Interviewer: The target is Csm2, a CRISPR system protein from Lactobacillales. Its sequence is MATLTTSNYIDKAEKVFDDHWLINNLTTSQIRKLLNLTSRLYDESKVKSYEQLEESINYLRVQFLYQAGRESAVKTLVERANLIEAVKEIKDIDSLRLFSRYMEALVAYHRYKGGED

The starting binder is an antibody Fv: VH: EVQLLESGGGLVQPGGSLRLSCAASGFSKRSPGSSWVRQAPGKGLEWVSSILGKGGVTYYADSVKGRFTISRDNSKNTLYLQMNSLRAEDTAVYYCARFGRVSDPGSLDSVVWGQGTTVTVSS VL: QAVLTQPASLSASPGASASLTCTLRSGINVGEMAIYWYQQKPGSPPQYLLRYFSDSVKQQGSGVPSRFSGSKDASANAGILLISGLQSEDEADYYCMISDKTAEVFGGGTKLTVL

The predicted pose of the binder on its target:
């Protein structure tokens, strides 16, 4: 069963931010770093094929783990949002777009529920 | 270190009002979320209300919605609970609680509680 | 249907271990929840012990001895607080808590008696 689907990613993002600890501990800057990494790849996909981007997409896992290793709030986000498994399931431009939309939803719910810098 | 001190409790008749305060010191430059939690005599802990972020997103337990208002003055590092239309079942010790930064500047790994302030609602 | 269920009391001998359960109601999956644990002694405010989401995502309270640990029992849909090497000062009330739909929800508490 896929981690993210077009029908579930918004609800999954909302549920990640049911926890007050995560809302309080995670900063807008921290989650935006992860979004920016994803958005750069999605923007490149408008002019490059999946095959040209595949290594960079796989490398997202390393970049997410690096940020998680530095900050316990980011580690909590990565685990609660299942980001490593979701990245592993990116196999084409459509699944990259879905992942990018999931990251946008996470940023939106974080702020909506009281997250801040 | 984060320290929390509640005040404003007392004896009040049903239907009356009180405002509780929670003075905080030792805050980081982030504005961590704050909560009110109460404990009726001989009973367990009951969450009352939370306020999250500097913009102040508020949440309330169903038992207090419409009667209690949580607020915060960031310039004074003070949390408030305005309690209106008080009932006998609101009798409790009221604690403020907050995520504190006690060990790692990049992480909140503790929850700090105040000593509590007692509210008694009776005729 | 209470959101969190804790046994009202538990007794254990000094030096033994106590396993305190916090069972989530049907419809809330313990695997998706961070479980918070608090200790409260008579006449005192609660004190934070630890938070457990997974073995890689957990936080011990400052000054809380390592003999306090958290875990989950997925088959029972429960959070677990394990206290090993019980000491007389561990006699207290213990509360679990989760955030569910941004509400903080406490269990009813367990009174631990160390005999």

Where does it sit?

Designer: On a mostly helical surface spanning Lys15 to Asn25, Ser72 to Arg80 and Tyr112 to Asp117. Every structure and binding outcome here is computed, not measured. Binder residues carry H: or L: for the heavy or light chain, target residues have no prefix, and numbering is sequential along each chain.

Interviewer: Do H:p.Ser50Leu and L:p.Ala34Arg weaken or strengthen binding?

Designer: Neither; predicted binding is steady. Both original residues only graze the target. H:Leu50 packs against His20, while L:Arg34 forms a salt bridge with Asp19 and meets Trp21. H:Phe99 loses its packing, which may offset these gains. The start remains the running best.

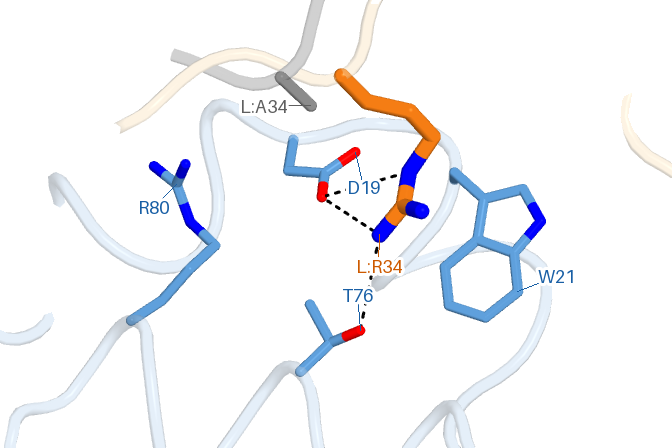
L:p.Ala34Arg near Asp19, Trp21, Thr76 and Arg80, with the old side chain gray, the new orange and target residues blue. These views use one predicted model apiece and draw its polar contacts as dashes; the text goes by what most predictions agree on, which may be fewer bonds.

Interviewer: Is the effect of L:p.Tyr36Leu and L:p.Ser54Gly on affinity positive, negative or null?

Designer: Negative, as modelled. Leucine gives up the tyrosine's faint contact with Asp19 and Trp21, and glycine lacks the hydroxyl that hydrogen-bonds to Glu79. Either loss could matter.

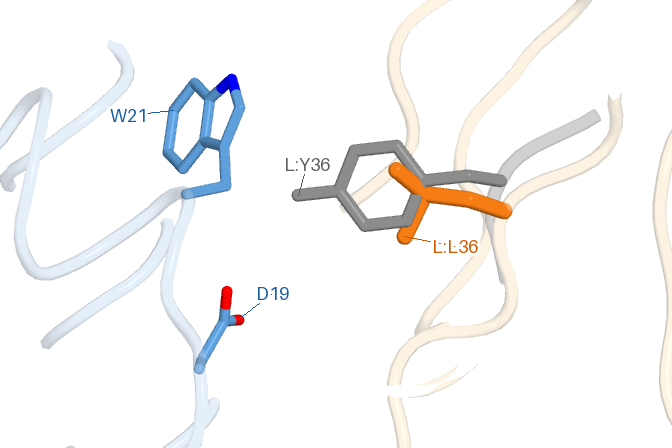
L:p.Tyr36Leu near Asp19 and Trp21.

Interviewer: Say the binder takes L:p.Glu32Tyr and L:p.Val57Lys. Gain, loss or no real change?

Designer: A large predicted loss. L:Glu32 originally pairs with Lys15, and L:Val57 rests against Lys75, Thr76 and Glu79. Tyrosine cannot keep that salt bridge, but this design cannot be placed reliably, so its contacts are unknown.

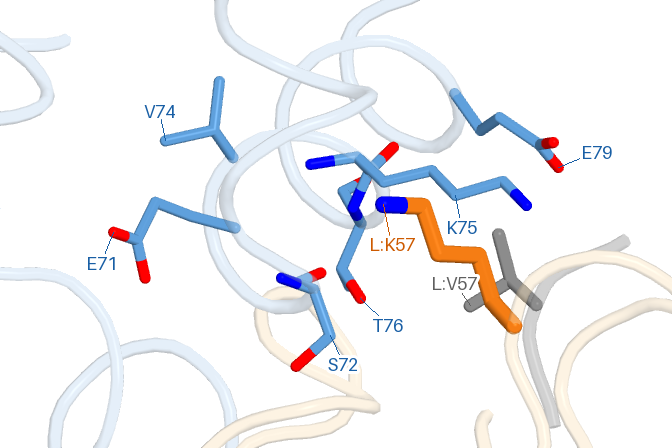
L:p.Val57Lys laid onto the earlier pose, near Lys75, Thr76 and Glu79.

Interviewer: Do H:p.Ser107Thr and L:p.Val57Pro weaken or strengthen binding?

Designer: Neither, in the prediction, so neither is kept. H:107 makes no lasting contact either way. Proline drops the valine's packing, and neighbouring L:Ser56 loses its hydrogen bonds. The contacts don't explain this tolerance.

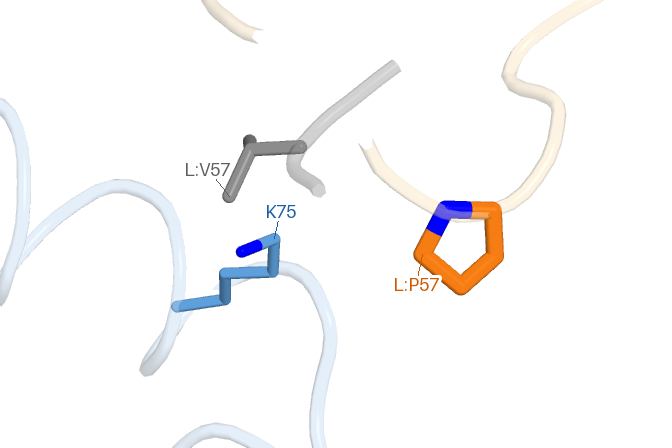
L:p.Val57Pro near Lys75, with the old binder laid onto the new pose.

Interviewer: Is the effect of H:p.Leu52Thr with L:p.Ser99Arg positive, negative or null?

Designer: Strongly negative for computed affinity. The leucine covers His20 and Ile23, and the serine sits against Asp19. Threonine may cover less and arginine may crowd the site, though there is no trustworthy pose to check.

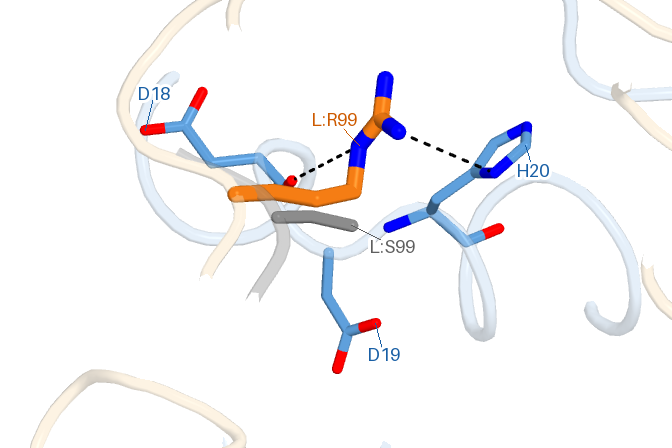
L:p.Ser99Arg near Asp18, Asp19 and His20.

Interviewer: Suppose H:p.Ser31Lys and L:p.Glu104Ser go in. Gain, loss or no real change?

Designer: A predicted loss. The backbone hydrogen bond between H:31 and Glu116 disappears, as do L:Glu104's hydrogen bond and packing with His20. Serine is probably too short to replace them.

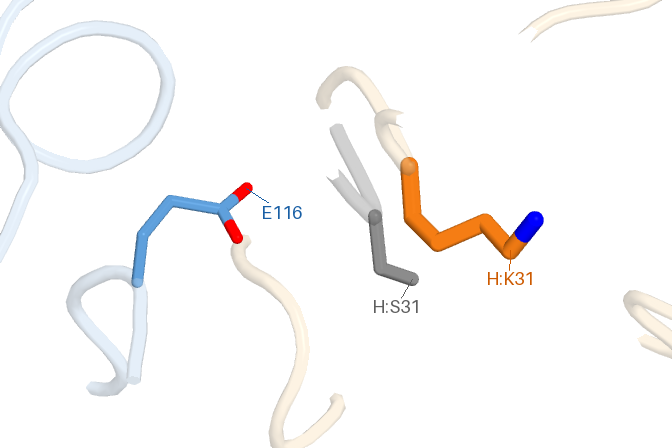
H:p.Ser31Lys near Glu116.

Interviewer: Do H:p.Leu108Ile and L:p.Glu104Arg weaken or strengthen binding?

Designer: They weaken modelled binding. Isoleucine, branching closer to the backbone, loses the leucine's contacts with Trp21 and Asn25. Arginine still lies against His20 but without the hydrogen bond, suggesting that L:104 needs an acceptor with glutamate's reach.

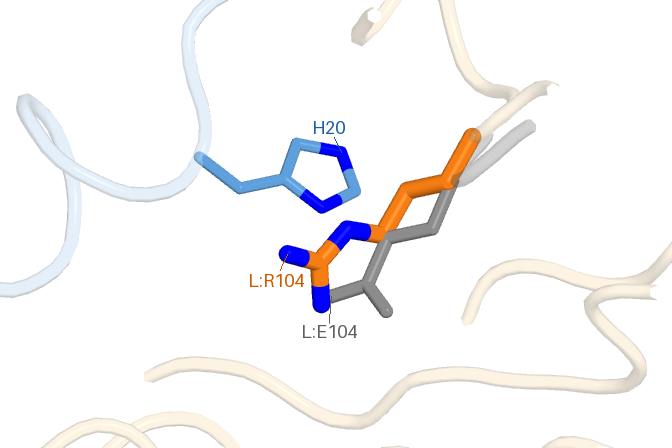
L:p.Glu104Arg near His20.

Interviewer: Are H:p.Ser50Arg and L:p.Arg51Phe positive, negative or null for affinity?

Designer: Negative, by prediction. H:Arg50 adds a hydrogen bond to His20, but H:Leu52 loses its hold on His20 and Ile23, perhaps through crowding. At framework position L:51, phenylalanine meets Trp21 as arginine does.

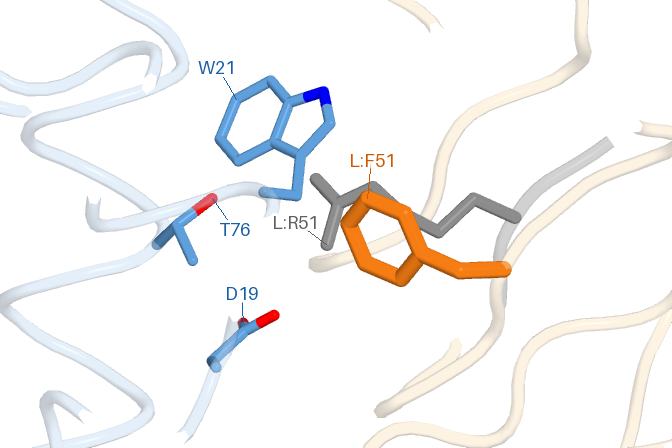
L:p.Arg51Phe near Asp19, Trp21 and Thr76.

Interviewer: Say the design carries H:p.Gly53Leu and L:p.Ser99Arg. Gain, loss or no real change?

Designer: A large computed loss, with no dependable pose. H:Gly53 bonds backbone to backbone with Gly114, an approach leucine might obstruct. Arginine again replaces the serine beside Asp19, but never appears alone, so the blame is unresolved.

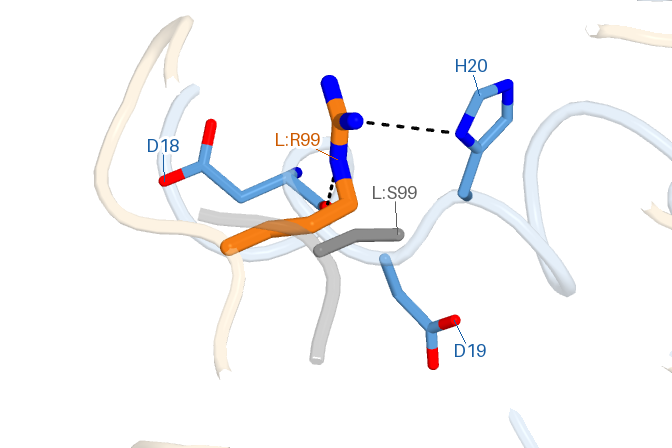
L:p.Ser99Arg beside Asp18, Asp19 and His20.

Interviewer: Do L:p.Met33Tyr and L:p.Phe53Tyr weaken or strengthen binding?

Designer: They strengthen predicted binding, and this becomes the running best. In CDR-L1, L:Tyr33 hydrogen-bonds to Lys15, where methionine has no stable contact. In CDR-L2, L:Tyr53 keeps the packing against Arg80 and extends it to Glu79. Rings with polar tips plausibly suit these long, charged side chains.

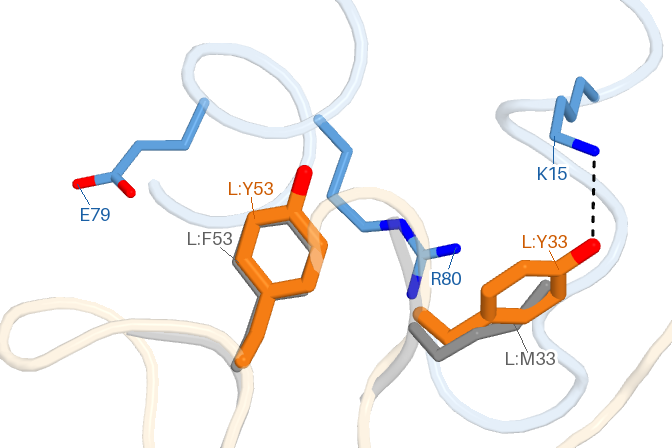
L:p.Met33Tyr and L:p.Phe53Tyr near Lys15, Glu79 and Arg80.

Interviewer: Is the effect of H:p.Pro32Arg and H:p.Gly53Met positive, negative or null?

Designer: Strongly negative, as computed. Both replace glancing contacts with packing against Gly114, and arginine also reaches Ile23. However, H:Gly33 loses its backbone bond to Asn24, and H:Leu52 comes off His20. The added bulk may displace these loops.

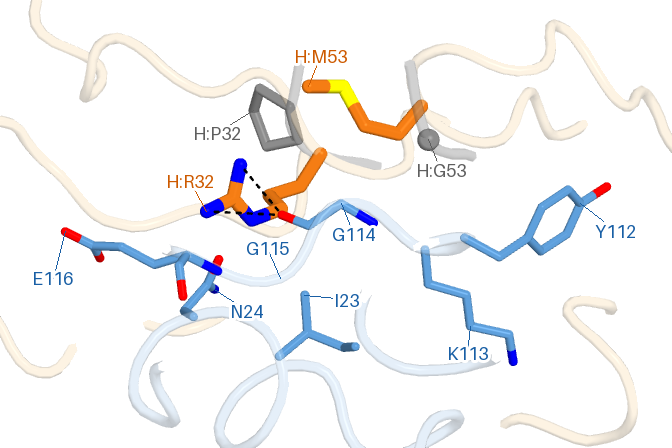
H:p.Pro32Arg and H:p.Gly53Met near Ile23, Asn24 and Gly114, with the old binder laid onto the new pose.

Interviewer: Take H:p.Ser31Tyr and L:p.Ala34Ile. Gain, loss or no real change?

Designer: A predicted gain, and both join the running best. Where the small residues only brush the target, tyrosine lies against Glu116 and isoleucine against Arg80. L:Tyr36 also meets Trp21. Fuller packing seems to outweigh lost hydrogen bonds, including L:Tyr33's to Lys15.

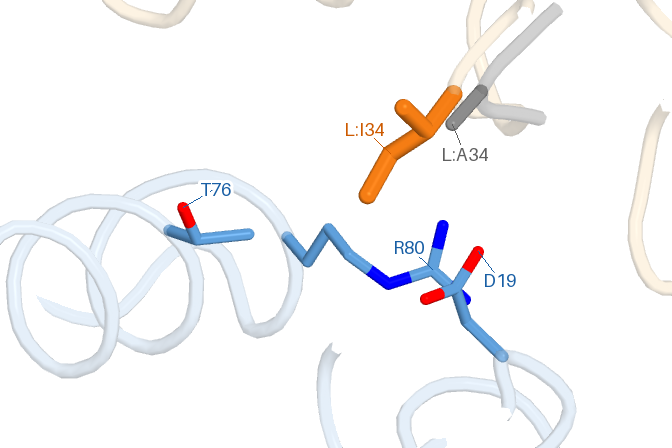
L:p.Ala34Ile near Asp19, Thr76 and Arg80.

Interviewer: Do H:p.Phe99Tyr and L:p.Thr102Ser weaken or strengthen binding?

Designer: They strengthen it in the model, giving a new running best. In CDR-H3, H:Tyr99 stays against His20 and Asn24 and adds a hydrogen bond to His20, while H:Val102 takes over contact with Trp21. In CDR-L3, L:Ser102 trades packing against Asp18 and Lys113 for side-chain hydrogen bonds. Well-placed hydroxyls appear to suit this polar patch.

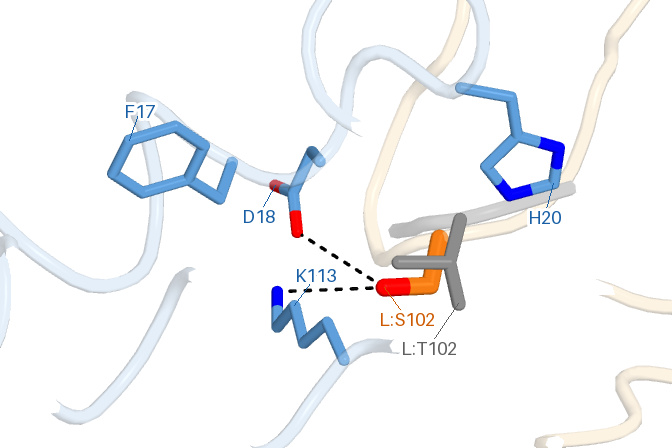
L:p.Thr102Ser near Phe17, Asp18, His20 and Lys113.

Interviewer: Are L:p.Val57His and L:p.Lys101Arg positive, negative or null?

Designer: Strongly negative for predicted affinity. Histidine keeps the valine's partners and adds a hydrogen bond to Thr76, while arginine keeps the backbone bond to Asp18. H:Gly100 loses its bond to Asn24 and H:Val102 leaves Trp21, but the contacts hardly explain so large a drop.

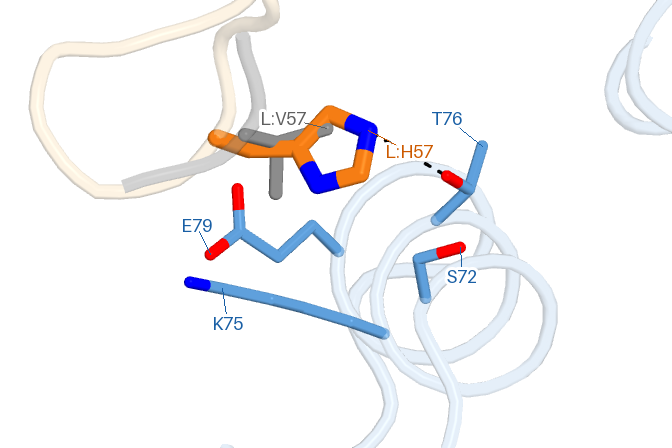
L:p.Val57His near Ser72, Lys75, Thr76 and Glu79.

Interviewer: Suppose it carries H:p.Arg30Ser and H:p.Tyr59Leu. Gain, loss or no real change?

Designer: No real change is predicted, so the running best stands. H:Arg30 only skims Asp117, leaving little to lose. Leucine gives up the tyrosine's bond to the Lys113 backbone and most of its His20 contact. New packing elsewhere, including H:Tyr99 against Trp21, may compensate.

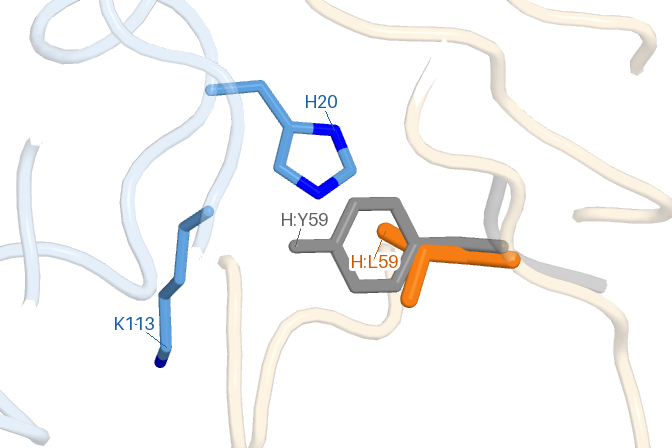
H:p.Tyr59Leu near His20 and Lys113.

Interviewer: Do H:p.Tyr31Lys and L:p.Tyr53Arg weaken or strengthen binding?

Designer: They weaken predicted binding, although L:Arg53 keeps the packing and adds a salt bridge to Glu79. H:Lys31 loses the tyrosine's now faint contacts with Asn24 and Glu116. Losses elsewhere at Lys15 and Asp18 may outweigh the new charge pair.

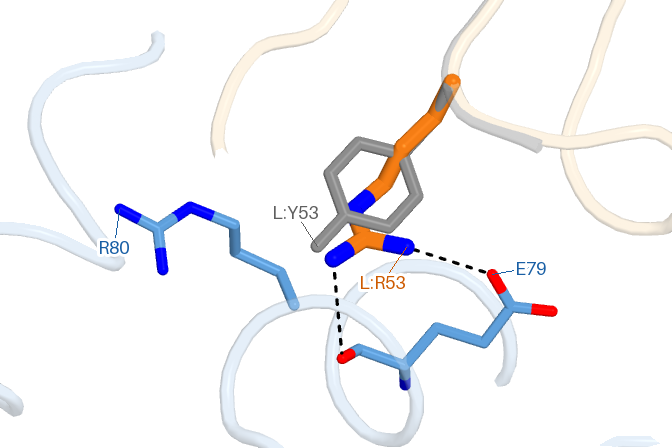
L:p.Tyr53Arg near Glu79 and Arg80.

Interviewer: Which design is best overall?

Designer: The one combining H:p.Ser31Tyr, H:p.Phe99Tyr, L:p.Met33Tyr, L:p.Ala34Ile, L:p.Phe53Tyr and L:p.Thr102Ser. It is predicted to bind far better than the start, with a confidently modelled interface: VH: EVQLLESGGGLVQPGGSLRLSCAASGFSKRYPGSSWVRQAPGKGLEWVSSILGKGGVTYYADSVKGRFTISRDNSKNTLYLQMNSLRAEDTAVYYCARYGRVSDPGSLDSVVWGQGTTVTVSS VL: QAVLTQPASLSASPGASASLTCTLRSGINVGEYIIYWYQQKPGSPPQYLLRYYSDSVKQQGSGVPSRFSGSKDASANAGILLISGLQSEDEADYYCMISDKSAEVFGGGTKLTVL

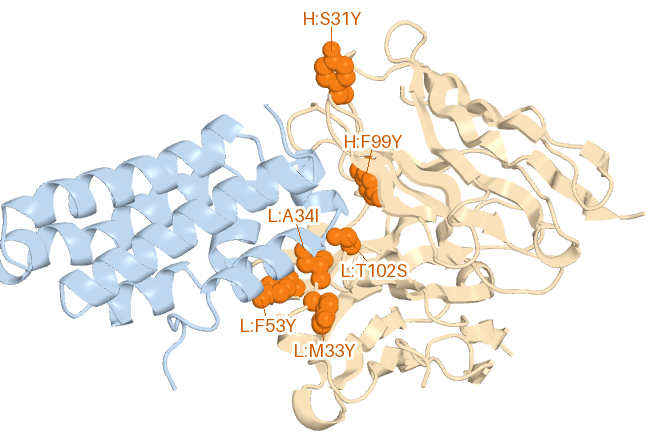
The whole final complex, target pale blue and binder pale orange, with side chains that differ from the start as orange spheres.

Interviewer: What does this target want from a binder?

Designer: The predictions favor packing combined with hydrogen bonding. Around His20, that means tyrosine at H:99, hydrophobic leucine at H:52 and probably glutamate at L:104, with a small hydroxyl at L:102 bridging Asp18 and Lys113. They favor glutamate at L:32 and tyrosine at L:33 facing Lys15, and isoleucine at L:34, tyrosine at L:53 and serine at L:54 along Glu79 and Arg80. CDR-H3 backbone bonds hold Asn24 and Asn25.

They disfavor designs with bulk at H:53, arginine at L:99, lysine at H:31, or lysine or histidine at L:57. Because the substitutions come in pairs, each preference is an inference. Throughout, a new contact has to be weighed against those lost elsewhere.